Side-chain replacements in a minibinder for a SET domain protein

An arginine stands on a strand of the target, a SET domain-containing protein from Cyanophyceae, with a glutamate, a valine and another arginine from an 89-residue minibinder gathered around it. Every structure and binding effect described here is computed, and none is measured.

Target sequence: MIEVKKILNKGRGIIATQDIPKGTLLEVAPVEIFPFEQKQSISETEVFKYYFVQLSEYGKSKDVKRYLIFGLASLCNHEKKPNARVEWIENEIGLWSHLIALKDINKGEEVTLFYTNIDEYINADKFV

Starting binder: GRVKLLLDPDATPEEFYVWIVMVYSEMKDRLSDETLQQIFKIEAALQKSPEMREKGNAVYQEFARAHPDGEVTVQEVADFVRALYRLVQ

Structure prediction before any mutation:
């Protein structure tokens, strides 16, 4: 349903390979959690560009965890009005990400997310 | 001060959930610590409860209809966040 493509002036992105109805589960992927103690080490690598945070964790501490999705969701670009979202699902195997369509996505459209921490990326070279 | 927000009176509950993240990202430097704490707790509740996403979306749609041009004050946003926070308690 989705594939990686090079997108002009945006690097890699995720493209719909067919029409996708709203609510479709696009990807289920395993997630690795990096505790706050590893933040310094991660920030010194290219992995910095691909991790996620959860907004609710800021209510408990500024020392939030970093979530790496081993899937195509990590390559989705940011938009203010995205057409997809990530849901976090834990089961007995571990933590999983569900990439879900927020609206109908036409074949050839880019699949996009709203980044919780977009400001961190604005100050990094990957968005210059 | 006033801000321009992307408001959708026809939003689905899932679109409303994403909107909560957007309002944090766009307004975190303008909102009080109290309002930010409320947003974090709202997001946590919406993440876990489809029922709460539906209830919150109804209130959000009313807020969007009340501001058809998306022009709101910081205080109006803070008041709306407080209403959502009470709902998810």
């Amino acid at each position: 349903m989705i594939e990686v493509k090079k997108i002009l002036n945006k690097g890699r992105g995720i493209i719909a390979t067919q029409d996708i109805p709203k609510g479709t589960l696009l990807e289920v992927a395993p997630v690795e959690i990096f505790p706050f103690e590893q933040k310094q080490s991660i920030s010194e690598t290219e992995v910095f560009k691909y991790y996620f945070v959860q907004l609710s964790e800021y209510g408990k501490s500024k020392d939030v965890k970093r979530y790496l999705i081993f899937g195509l969701a990590s390559l989705c670009n940011h938009e203010k009005k995205p057409n997809a979202r990530v849901e976090w699902i834990e089961n007995e195997i571990g933590l999983w990400s569900h990439l879900i369509a927020l609206k109908d996505i036409n074949k050839g459209e880019e699949v996009t997310l709203f980044y919780t921490n977009i400001d961190e990326y604005i100050n990094a070279d990957k968005f210059v | 001060g006033r801000v321009k927000l992307l408001l959708d009176p026809d939003a689905t509950p899932e679109e409303f959930y994403v909107w909560i993240v957007m309002v944090y990202s766009e307004m975190k430097d303008r909102l009080s610590d109290e309002t930010l704490q409320q947003i974090f707790k709202i997001e946590a509740a919406l993440q876990k409860s489809p029922e709460m996403r539906e209830k919150g979306n109804a209130v959000y749609q009313e807020f969007a209809r009340a501001h058809p041009d998306g022009e709101v004050t910081v205080q109006e946003v803070a008041d709306f966040v407080r209403a959502l926070y009470r709902l998810v308690q």

Each step makes one replacement in the incumbent, the best binder so far. Initially, binder helix 1 runs past target R85, F114 and T116, while helix 2 meets the target's helical patch of L55, S56, Y58 and G59.

Q: What does E14V do in helix 1?

A: Computed binding goes down. The glutamate forms a salt bridge with target R85, which valine cannot supply. That loss is a plausible cause, but the variant's placement is too uncertain to show its contacts.

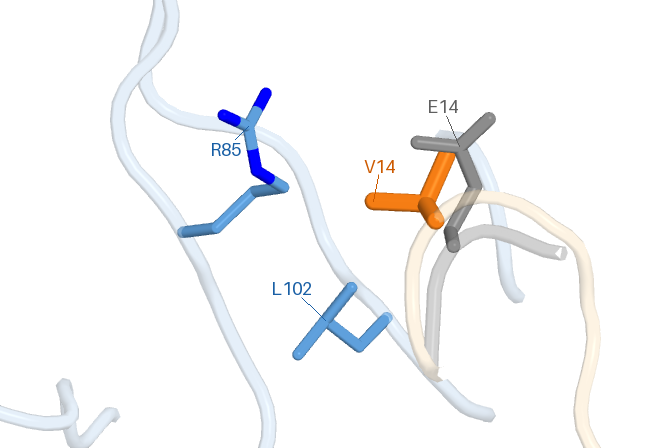
E14V near target R85 and L102, with the old side chain gray, the new one orange and target residues blue. In every panel, a dashed line is a polar contact in that particular model; the discussion ignores those that don't recur across predictions.

Q: How does K28F fare, in the loop after helix 1?

A: It is strongly disfavored by the calculation. Lysine pairs with target D119, and phenylalanine has no charge to offer that aspartate. No reliable bound arrangement emerges, so blaming the lost pair is an inference.

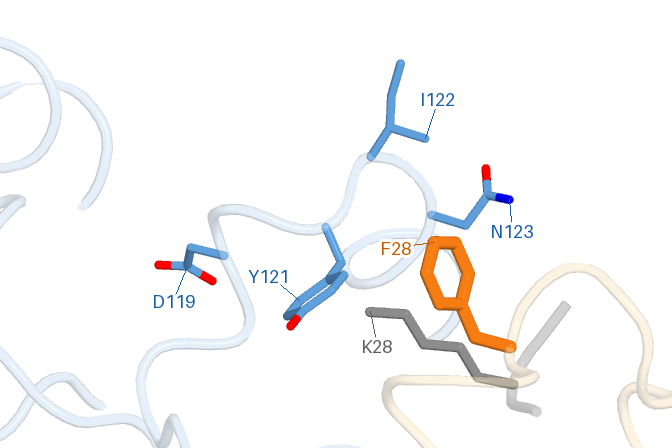
K28F with target D119, Y121, I122 and N123.

Q: What about M22Y in helix 1?

A: It is predicted to be beneficial, and the variant becomes the incumbent. Tyrosine rests against target F114 as methionine does, and binder Y24 gains contact with target Y58. A rigid ring may suit the aromatic F114 better than a flexible chain.

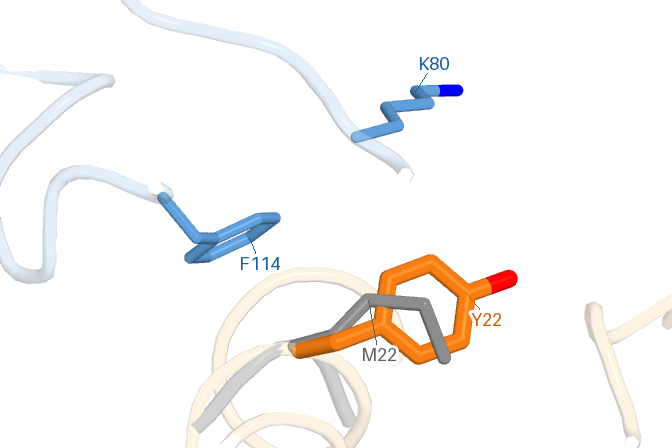
M22Y beside target K80 and F114.

Q: What follows from the loop replacement L6A?

A: The variant is expected to be a weaker binder. Leucine lies against target K80 and K81, whereas alanine only grazes K81. Lysines have long hydrocarbon stems, and covering them probably takes more than a methyl group.

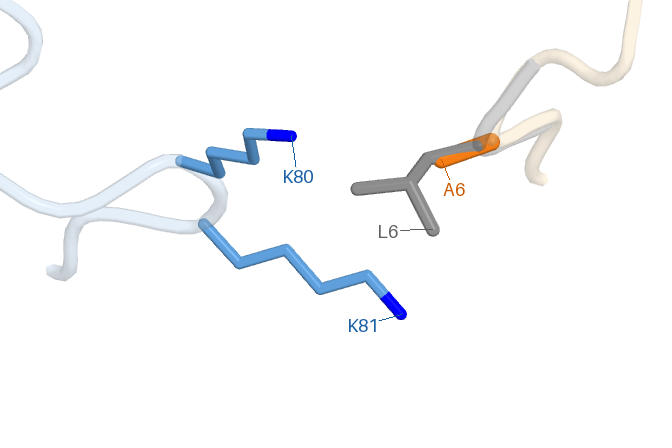
L6A next to target K80 and K81.

Q: What is the effect of R53Y in helix 3?

A: Computed binding falls sharply. Binder R53 sits close to target R85, so removing a like charge might seem helpful. The tyrosine variant cannot be placed reliably, and the contacts do not explain the result.

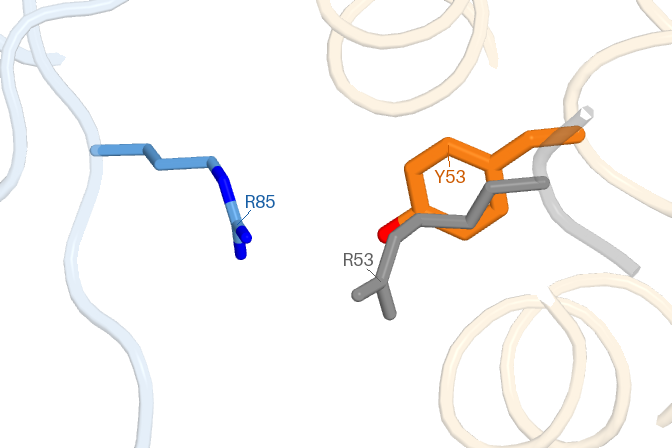
R53Y with target R85.

Q: How does the calculation treat V21S in helix 1?

A: It favors the replacement, which joins M22Y in the incumbent. Valine touches target F114 and T116; serine keeps the F114 contact and hydrogen-bonds to T116. Binder Y24 also reaches T116, while binder Y17 eases away from target R85. A small hydroxyl side chain appears to be a good partner for the threonine.

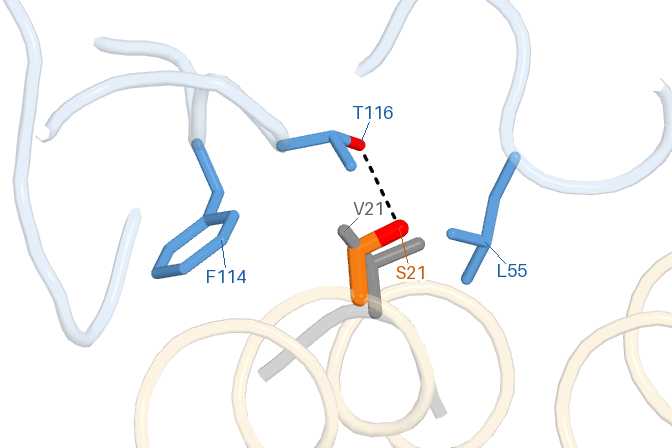
V21S among target L55, F114 and T116.

Q: What happens with E43F in helix 2?

A: It is predicted to destabilize the complex. Glutamate touches target L55 and hydrogen-bonds to the backbone of S56. Phenylalanine contacts both but cannot make that bond, and a new hydrogen bond from binder Q47 to S56 apparently does not compensate.

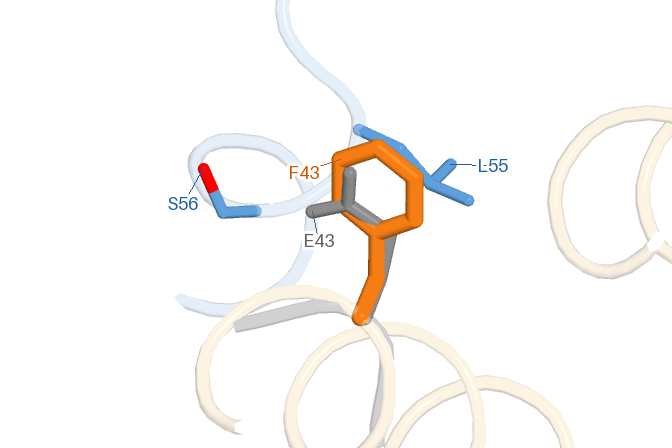
E43F beside target L55 and S56.

Q: And F40Y, on the same helix?

A: It is predicted to be neutral, so the incumbent keeps F40. Either ring lies across target L55, Y58 and G59, and the added hydroxyl finds no new partner.

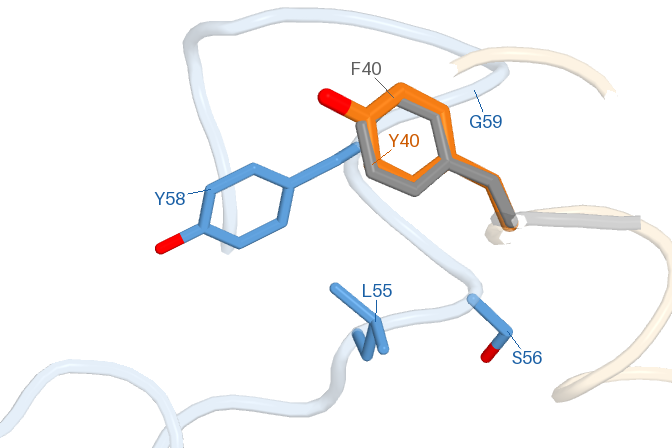
F40Y with target L55, S56, Y58 and G59.

Q: What comes of E14R in helix 1?

A: It is predicted to be highly deleterious. The salt bridge to target R85 gives way to one with target E87, plus contact with I100. Binder Y17 settles against R85 and binder R53 moves away from it, while binder S21 and Y24 lose their hydrogen bond and packing, respectively, with target T116. The new pairing seems to come at the expense of the fit elsewhere.

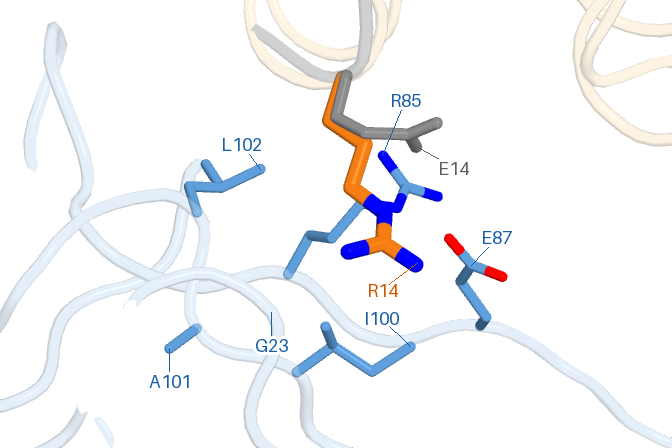
E14R near target R85, E87, I100 and L102.

Q: How does the neighboring E15R fare?

A: Computed binding drops steeply. In the incumbent, E15 forms a salt bridge with target K103. Arginine would presumably turn attraction into repulsion, though the variant has no dependable bound structure to confirm this.

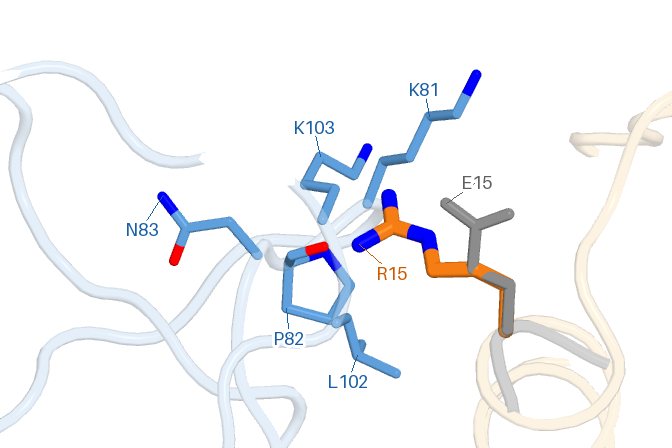
E15R laid onto the earlier design's pose, near target K81, P82, L102 and K103.

Q: What does E15F do at that position?

A: The calculation disfavors it. The ring lies against target L102 and K103, but the salt bridge to K103 is gone. Nonpolar contact appears to be an incomplete substitute for the charge pair.

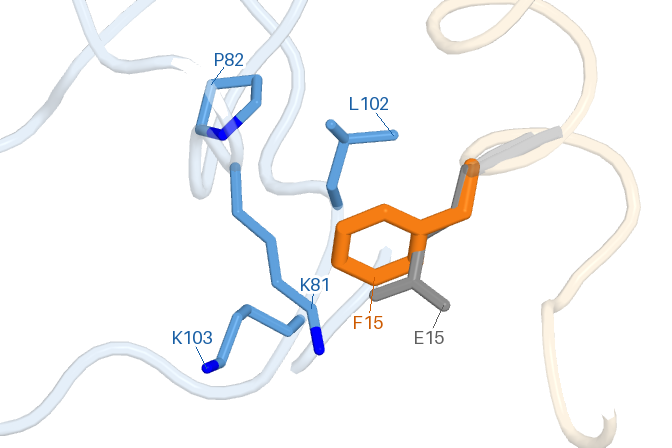
E15F with target K81, P82, L102 and K103.

Q: What about A44E in helix 2?

A: Computed binding is essentially unchanged, and A44 stays. Alanine just brushes target S56, while glutamate contacts it more fully and forms a salt bridge with target K60. The cost of stripping water from the charges may cancel the gain.

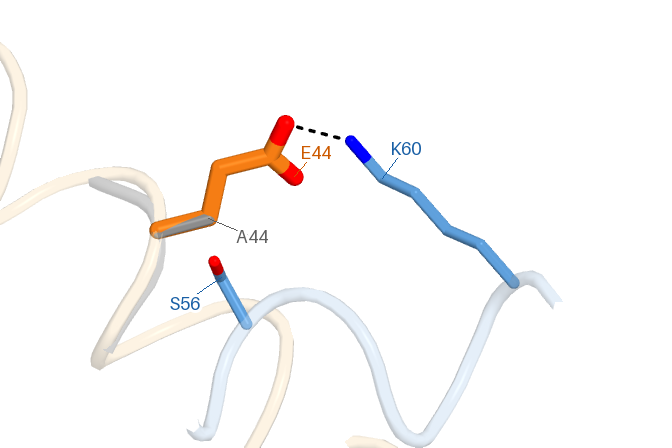
A44E beside target S56 and K60.

Q: How does E14V fare now that the incumbent carries Y22 and S21?

A: It is expected to give a much weaker binder. This time valine can be placed, touching target R85 and L102 with no salt bridge. Merely contacting the arginine seems insufficient.

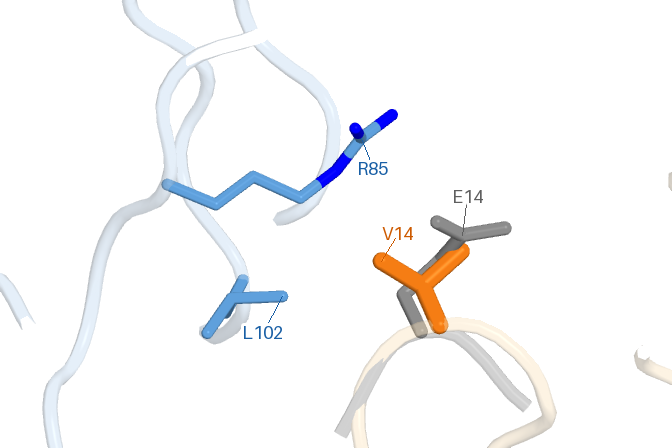
E14V with target R85 and L102.

Q: What is the effect of F40K in helix 2?

A: It is predicted to be deleterious. Lysine keeps contact with target L55 and Y58 and hydrogen-bonds to the Y58 backbone, but it misses G59, and binder Y24 loses target T116. Since tyrosine is tolerated here, the patch probably prefers a broad ring.

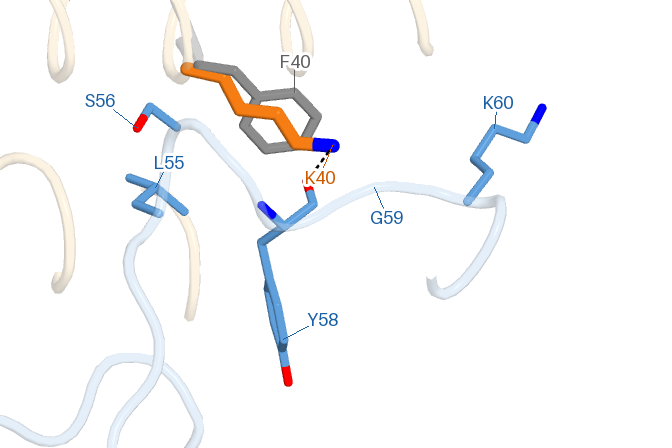
F40K among target L55, Y58, G59 and K60.

Q: What happens with E14L in helix 1?

A: The calculation strongly disfavors it. Leucine trades the salt bridge for packing against target R85 and L102, and binder Y17 gains both packing and a hydrogen bond with R85. Together with valine and arginine, this suggests that the position needs its negative charge.

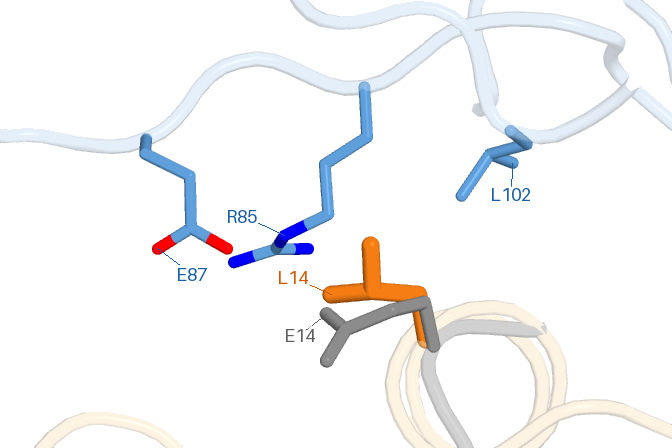
E14L near target R85, E87 and L102.

Q: And Y17H, one turn along the helix?

A: It is predicted to be neutral and is not carried forward. Tyrosine only skims target R85, and histidine has no lasting target contact. Binder E14 also loses its salt bridge to R85, while binder R53 moves away from that arginine. Lost attraction and relieved repulsion may offset each other, but the result cautions against crediting E14's value to that bridge alone.

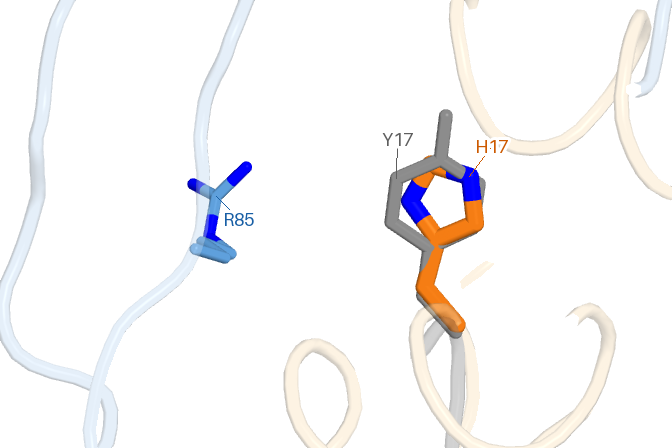
Y17H with target R85.

Q: What does E15L do in helix 1?

A: Computed binding goes down. Leucine touches target L102 instead of pairing with target K103, and binder V18 gains contact with target F114. As with phenylalanine, extra packing does not seem to repay the missing charge.

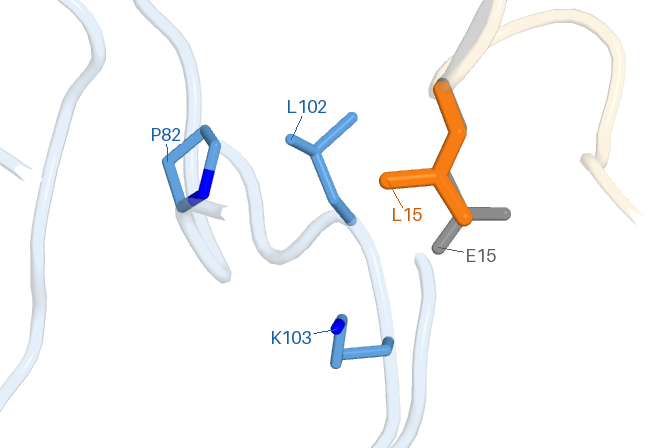
E15L beside target P82, L102 and K103.

Q: What comes of the loop replacement D69N?

A: Computed binding stays about level, and the incumbent keeps D69. Neither aspartate nor asparagine makes a persistent contact with the target, which fits the lack of effect.

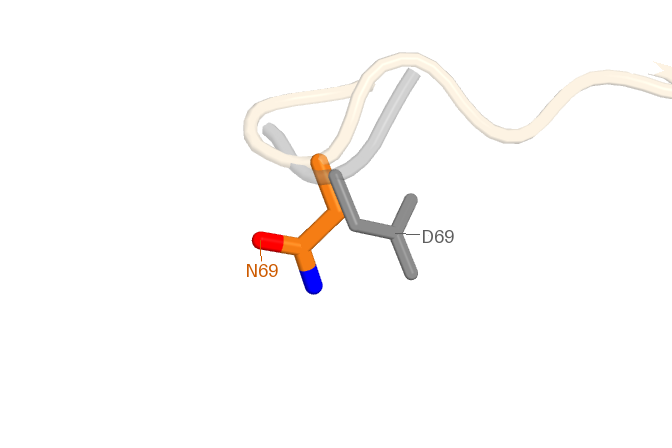
D69N, with no target residue close enough to be drawn.

Q: How does Q47H fare in helix 2?

A: It is predicted to destabilize the complex. Glutamine hydrogen-bonds to target Q54, whereas histidine leans against target W88. The flexible amide's bond is probably worth more than the ring contact.

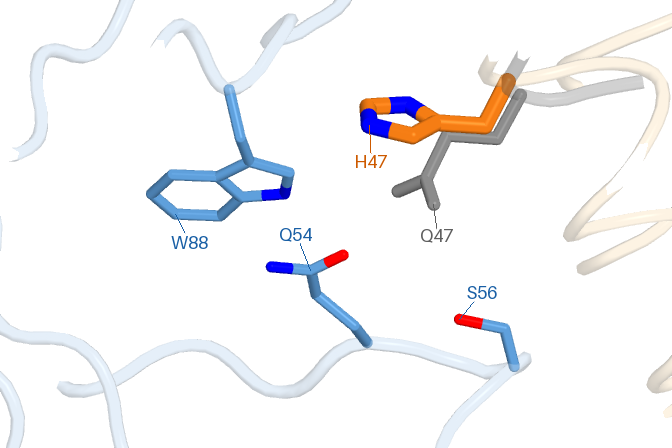
Q47H with target Q54, S56 and W88.

The best design overall carries M22Y and V21S. It is expected to be a much stronger binder than the start, and its interface is predicted with confidence.

Final binder: GRVKLLLDPDATPEEFYVWISYVYSEMKDRLSDETLQQIFKIEAALQKSPEMREKGNAVYQEFARAHPDGEVTVQEVADFVRALYRLVQ

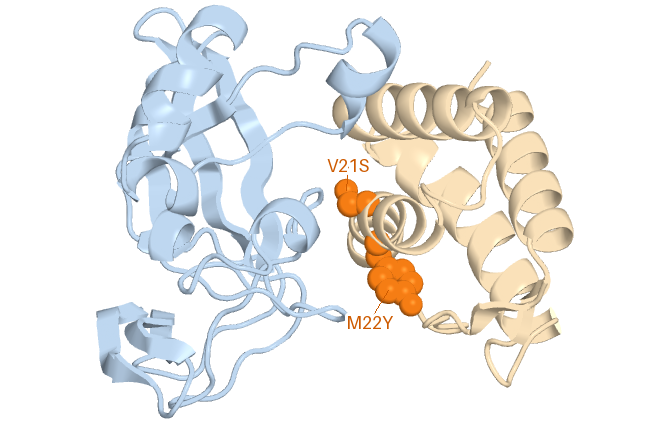
The whole final complex, with the target pale blue, the binder pale orange and the side chains that differ from the start as orange spheres.

What this target wants, as far as the predictions show, is close packing flanked by complementary charges. On binder helix 1 they favor tyrosine at 22 against target F114 and serine at 21 bonded to target T116. They also favor glutamates at 14 and 15 facing target R85 and K103 and, in the loops, lysine at 28 facing target D119 and leucine at 6 beside target K80. On helix 2 they favor an aromatic ring at 40 over target L55, Y58 and G59, with glutamate at 43 and glutamine at 47 hydrogen-bonding to target S56 and Q54. Binder V18, Y24, S25 and E26 also line the interface, but no step tests them.

The predictions argue against making the paired charges hydrophobic, reversing those at 14 or 15, shortening L6 to alanine, putting lysine at 40, or trading the hydrogen bonds at 43 and 47 for ring contacts. They also favor keeping arginine over tyrosine at 53, despite the like charge nearby.